# Designing an antibody Fv against a cupin domain protein

Target, a cupin domain protein from Alphaproteobacteria: MKGFADDIEKLTEENDNFREVLYTGKSIQLVLMALKPGEEIGEEVHDDRDQFFRFETGSGEVWIDDVANQVKADDGVIVPAGAKHNVINTGSEPLRLYTIYGPPEHVEGTVHKTKAEADASHEHFDGRTTE

Starting Fv, numbered sequentially along the heavy (H:) and light (L:) chains: VH: EVQLVESGGGLVQPGGSLRLSCVASGFTFDDYFMNWVRQAPGKGLEWLSYIINDGDVTYYADSVKGRFTISRDNAKNSMYLQMNSLRAEDTAVYYCVRSGPPGQPGGAFRRLISWGQGTLVTVSS VL: DIVMTQSPLSLPVTPGEPASISCRSSQSLQRSSFNLLDWYLQKPGQSPQLLIYLASNRASGVPDRFSGSGSGTDFTLKISRVEAEDVGVYYCMQTYYLLTFGQGTRLEIK

All structures and binding outcomes here are computed predictions, with no experiments behind them.

## 1. L:L36W

Problem: Would ordering L:L36W give me a better binder than the starting design, our first parent?

Solution: No, it is predicted to be far worse. L:L36, in CDR-L1, rests against target W63, and the mutant cannot be placed reliably on the target. Tryptophan may be too bulky here.

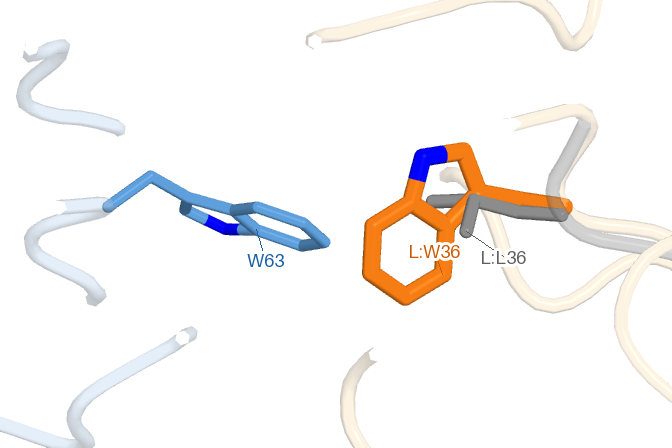
L:L36W near target W63, overlaid on the parent's pose, with the old side chain gray, the new one orange and target residues blue. In every panel, a dashed line is a polar contact in that particular model; a bond that most other predictions lack is treated as absent in the text.

## 2. H:R110F

Problem: Could you check whether H:R110F improves on the parent?

Solution: It is a much poorer binder in the model. H:R110, in CDR-H3, forms a salt bridge with target E61. Phenylalanine cannot pair with that charge, which may be why no convincing complex emerges.

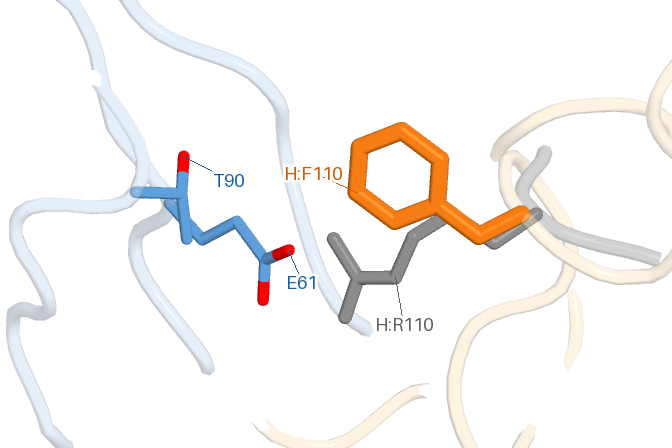
H:R110F with target E61 and T90.

## 3. L:R31H

Problem: Should L:R31H be avoided?

Solution: Yes, predicted binding drops sharply. In CDR-L1, L:R31 makes a salt bridge with target E40 while lying against W63 and I88. The mutant has no dependable binding mode. Histidine, shorter and mostly neutral, probably cannot fill both roles.

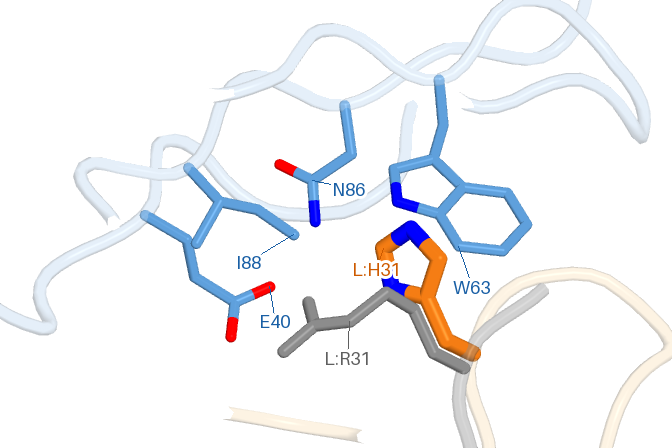
L:R31H with target E40, W63 and I88.

## 4. H:F33K

Problem: Would ordering H:F33K get me a better binder?

Solution: No, expect a far worse one. H:F33, in CDR-H1, leans on target Q70, whereas the mutant's placement is uncertain. A long, charged side chain may be hard to accommodate here.

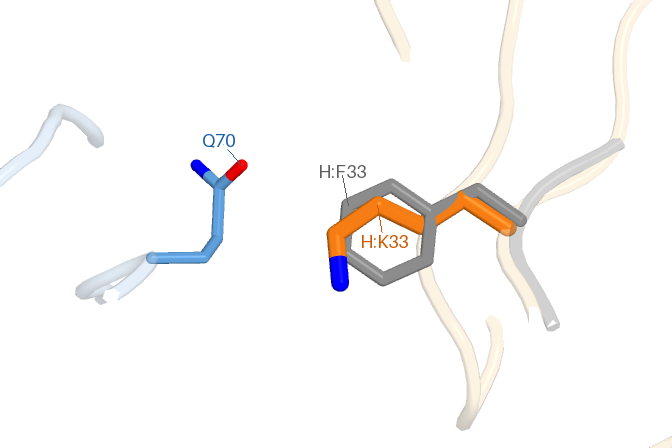
H:F33K with target Q70.

## 5. H:Y59N/H:G106D/L:S32G

Problem: Is H:Y59N/H:G106D/L:S32G a better binder than the parent?

Solution: No, it is predicted to be much poorer. In CDR-H2, H:N59 trades tyrosine's hydrogen bonds with target S59, Q70 and T90 for bonding to S92. In CDR-H3, H:D106 loses glycine's backbone hydrogen bond to target D66. In CDR-L1, L:G32 gives up serine's hydrogen bonds to target E43, D65, D66 and K84.

The salt bridge from L:R31 to target E40 also goes, though H:K65 gains one with target E93. This mutant alone cannot apportion the blame.

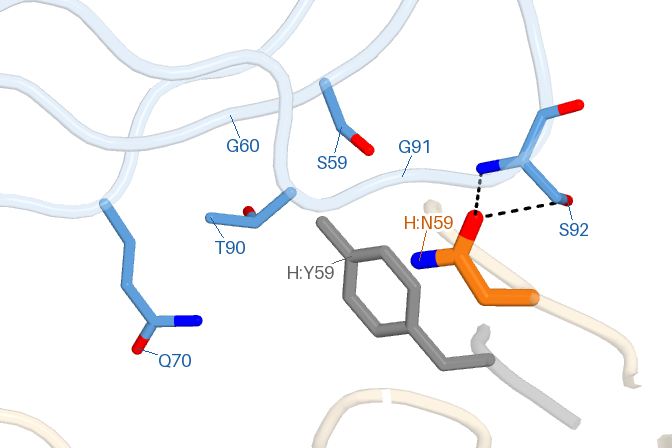
H:Y59N with target S59, Q70, T90, G91 and S92.

## 6. H:G106I

Problem: Should I steer clear of H:G106I?

Solution: Yes, modelled binding falls steeply. The backbone of H:G106 bonds to that of target D66, and with isoleucine no reliable complex appears. Aspartate also loses this bond, so the close approach may need glycine's small size or flexibility.

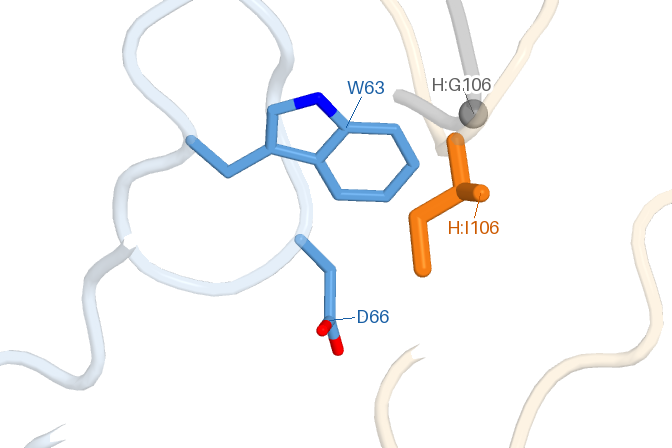
H:G106I with target W63 and D66.

## 7. L:L36E

Problem: Would L:L36E be an upgrade to order?

Solution: No, the prediction is far worse. Replacing the leucine beside target W63 again leaves the binding mode unresolved. With both tryptophan and glutamate faring badly, the site seems to prefer a medium-sized hydrophobic residue.

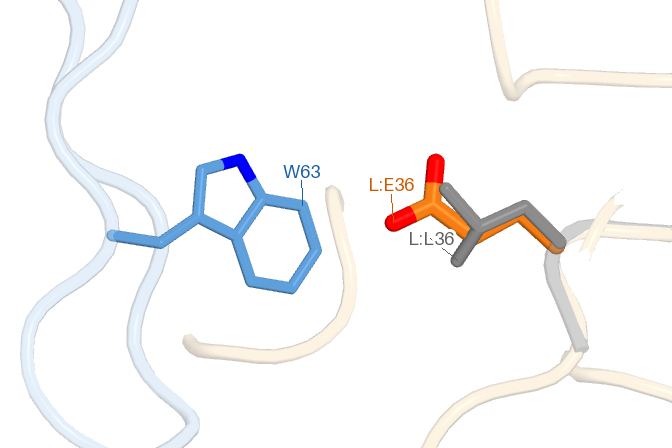
L:L36E near target W63, overlaid on the parent's pose.

## 8. H:G103K

Problem: How does H:G103K compare with the parent?

Solution: They are predicted to be on par. H:G103, in CDR-H3, only grazes target V67 and A68, and lysine merely brushes these and N69. The position seems to have room to spare. The parent stays.

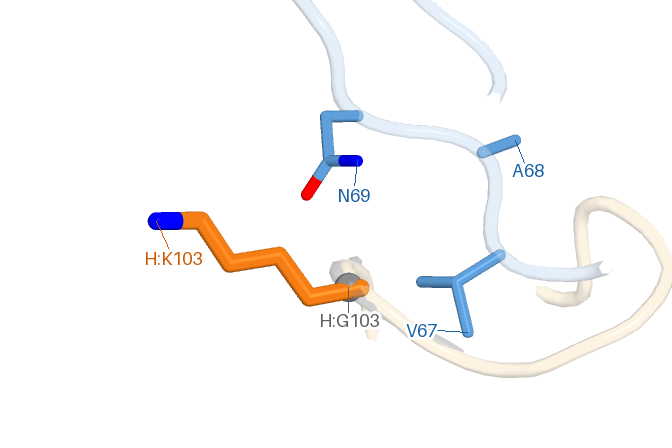
H:G103K with target V67, A68 and N69.

## 9. H:Y59N

Problem: Should H:Y59N on its own be avoided?

Solution: Not necessarily; it is neutral in the model. Tyrosine's hydrogen bonds give way to faint contact with target T90, G91 and S92, while L:Y97 gains a bond to the target G91 backbone, perhaps compensating. Mutant 5's drop therefore probably involves its other mutations. The parent keeps tyrosine.

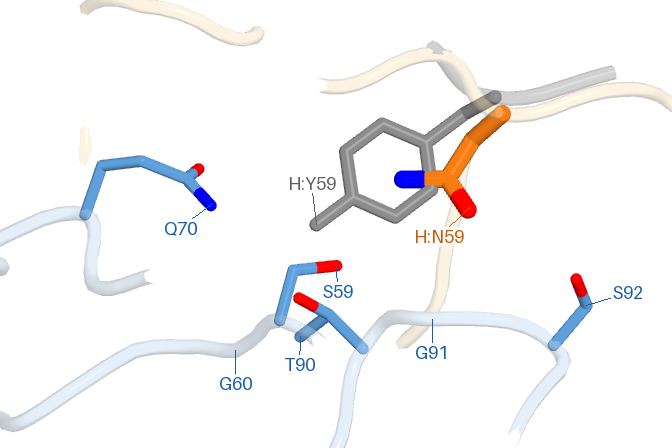
H:Y59N with target S59, Q70, T90, G91 and S92.

## 10. L:S32R

Problem: Would I get a better binder by ordering L:S32R?

Solution: No, a far worse one is predicted. L:S32 nestles against target W63, hydrogen bonding to E43, D65, D66 and K84. Despite those acidic neighbors, arginine yields no trustworthy complex. The spot probably needs a small polar group.

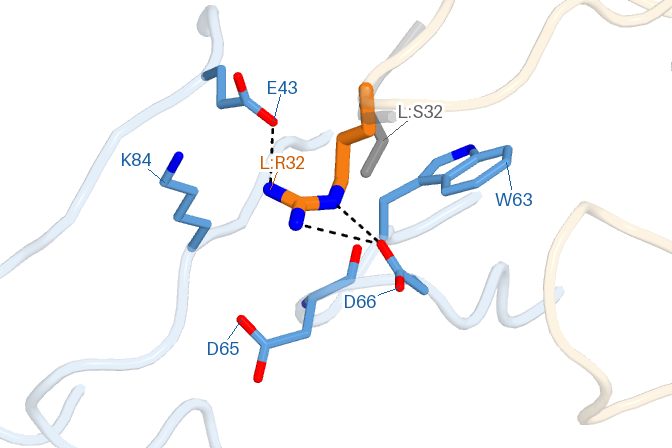
L:S32R with target E43, W63, D65, D66 and K84.

## 11. H:F109E

Problem: Could you check whether H:F109E outperforms the parent?

Solution: Yes, it is the better binder by prediction. H:F109, in CDR-H3, lies against target E61 and A68. Glutamate instead hydrogen bonds to target Q70, though it sits near the like charge of E61.

Elsewhere, H:K65 gains a hydrogen bond to target S92, while H:D54 loses its salt bridge to K72 and H:I52 and H:Y59 let go of Q70. These mixed changes do not clearly explain the gain. This mutant becomes the parent.

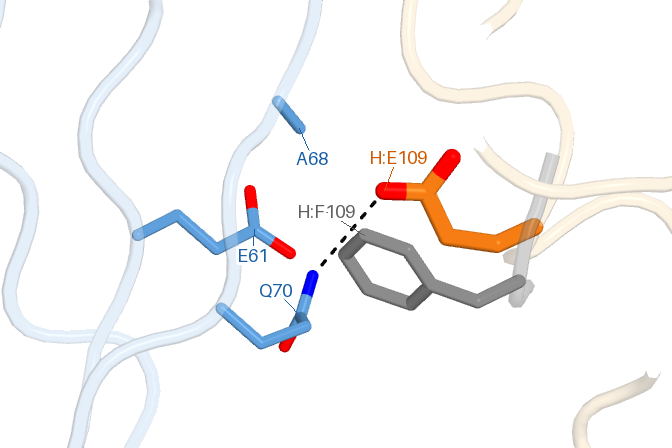
H:F109E with target E61, A68 and Q70.

## 12. H:D56E/L:L36I/L:Y96K

Problem: Is H:D56E/L:L36I/L:Y96K one to avoid?

Solution: Yes, expected binding drops heavily. In the parent, H:D56 in CDR-H2 forms a salt bridge with target K72, L:L36 touches W63, and L:Y96 in CDR-L3 hydrogen bonds to E40. The mutant cannot be positioned with confidence. Even conservative swaps alter reach and shape, but no single mutation can be blamed.

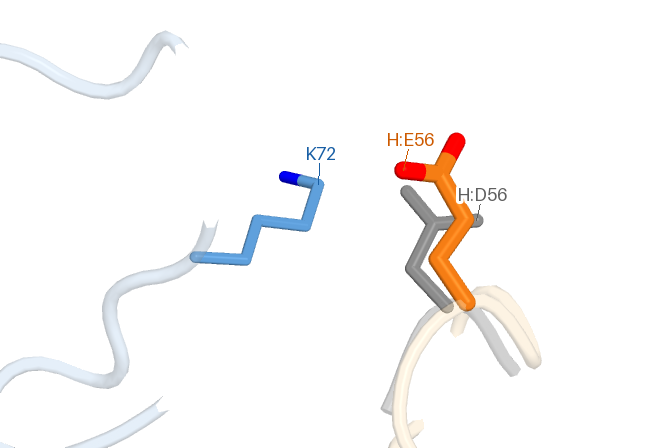
H:D56E with target K72.

## 13. L:L98F

Problem: Would ordering L:L98F give me a better binder?

Solution: Yes, the model favors it. L:L98, in CDR-L3, hardly reaches target T90, whereas phenylalanine settles against G91. Neighboring L:Y97 also gains contact with target P37. Glycine leaves its backbone exposed, which plausibly suits a flat ring. L:F98 joins H:E109 in the parent.

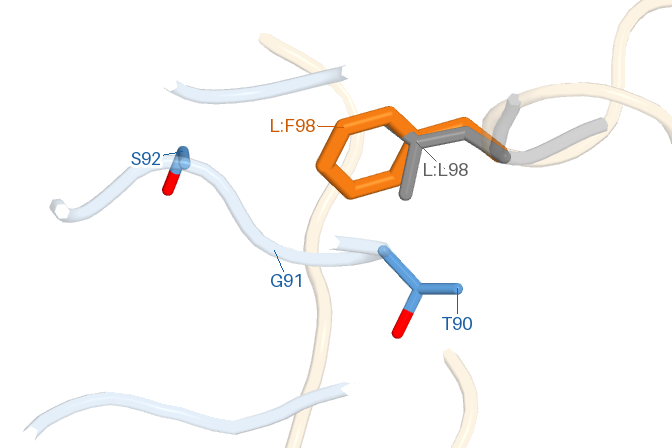
L:L98F with target T90, G91 and S92.

## 14. L:R31T

Problem: Does L:R31T beat the parent?

Solution: No, it is computed to be far poorer, with no dependable binding mode. Like histidine, threonine lacks the reach and charge that arginine seems to need to pair with target E40 while covering W63 and I88.

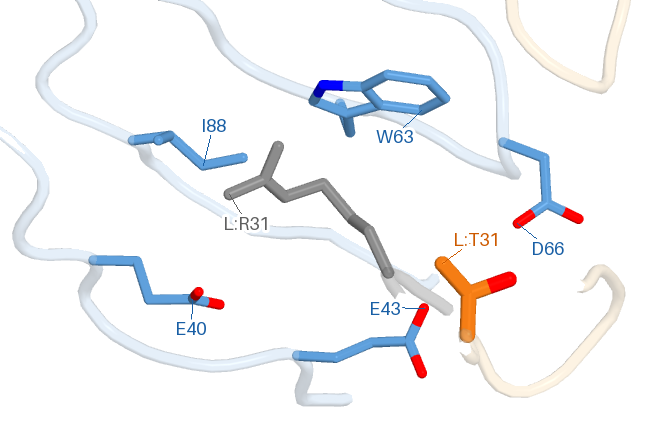
L:R31T with target E40, W63 and I88.

## 15. H:F33N/H:G103P/H:E109Y

Problem: Should H:F33N/H:G103P/H:E109Y be avoided?

Solution: No, it boosts predicted binding. H:N33 hydrogen bonds to target Q70, where phenylalanine only made nonpolar contact. H:P103 fits against target V67 and N69, improving on glycine's glancing touch and perhaps stiffening the loop. H:Y109 gives up the bond to Q70, but replaces the like-charge pairing with a hydrogen bond to target E61 and rests on A68.

H:N53 and H:P102 also engage target Q70, and H:Q104 makes a backbone hydrogen bond with A68. Meanwhile, H:P105 leaves target V67 and L:Y96 loses E40. The credit belongs to the set, which carries forward.

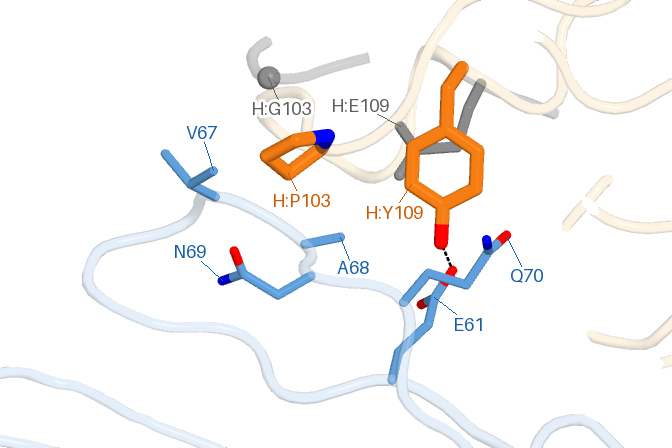
H:E109Y and H:G103P with target E61, V67, A68, N69 and Q70.

## 16. H:Y109S

Problem: Would H:Y109S be a better binder to order?

Solution: No, the model rates it as equivalent. Serine drops tyrosine's contacts with target E61 and A68 and forms no lasting ones, and H:N53 loses its bond to Q70. Tyrosine thus seems dispensable, hinting that the previous gain owes more to H:N33, H:P103 or both. The parent stays.

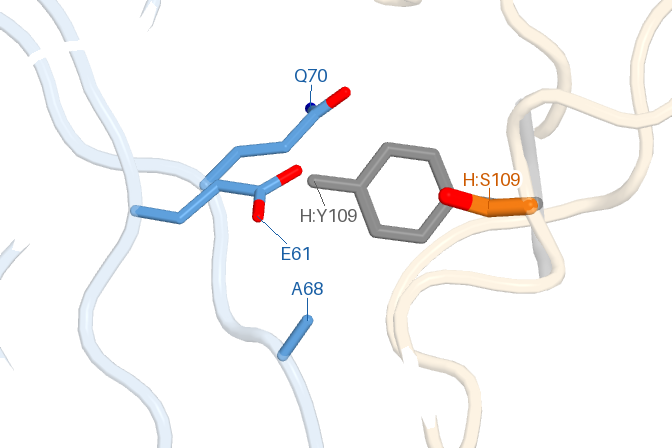
H:Y109S with target E61, A68 and Q70.

## What this target wants

The best design is mutant 15, which differs from the start by H:F33N/H:G103P/H:F109Y/L:L98F. Its interface is modelled with confidence, and it is predicted to bind far better than the starting design.

Final sequence: VH: EVQLVESGGGLVQPGGSLRLSCVASGFTFDDYNMNWVRQAPGKGLEWLSYIINDGDVTYYADSVKGRFTISRDNAKNSMYLQMNSLRAEDTAVYYCVRSGPPPQPGGAYRRLISWGQGTLVTVSS VL: DIVMTQSPLSLPVTPGEPASISCRSSQSLQRSSFNLLDWYLQKPGQSPQLLIYLASNRASGVPDRFSGSGSGTDFTLKISRVEAEDVGVYYCMQTYYFLTFGQGTRLEIK

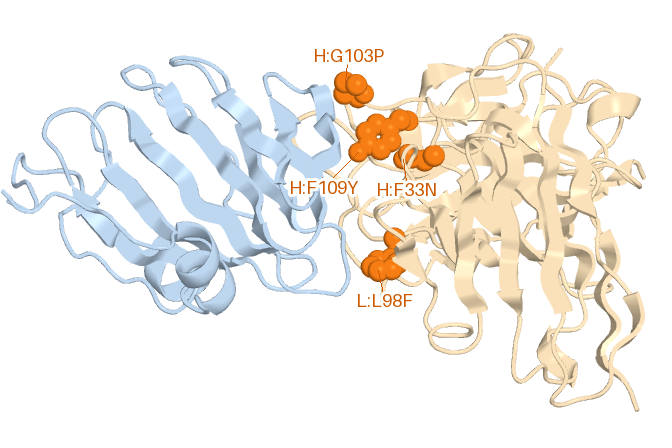
The final complex, with the target pale blue, the binder pale orange and side chains that differ from the start as orange spheres.

The predictions favor keeping arginine at L:31 for target E40, W63 and I88, and at H:110 for target E61. They also favor a small polar serine at L:32 among target E43, D66 and K84, glycine at H:106 against the D66 backbone, and leucine at L:36. H:D54 and H:D56 pair with target K72 in the final model, though neither is tested alone.

Predicted gains come from an aromatic ring at L:98 over target G91, and from a combination placing a neutral polar asparagine at H:33 beside Q70 and proline at H:103 against V67 and N69. H:59 tolerates asparagine, and H:109 accepts varied polar side chains.

The models argue against replacing either arginine, adding bulk at L:32 or H:106, putting a large ring or an acid at L:36, or placing lysine at H:33.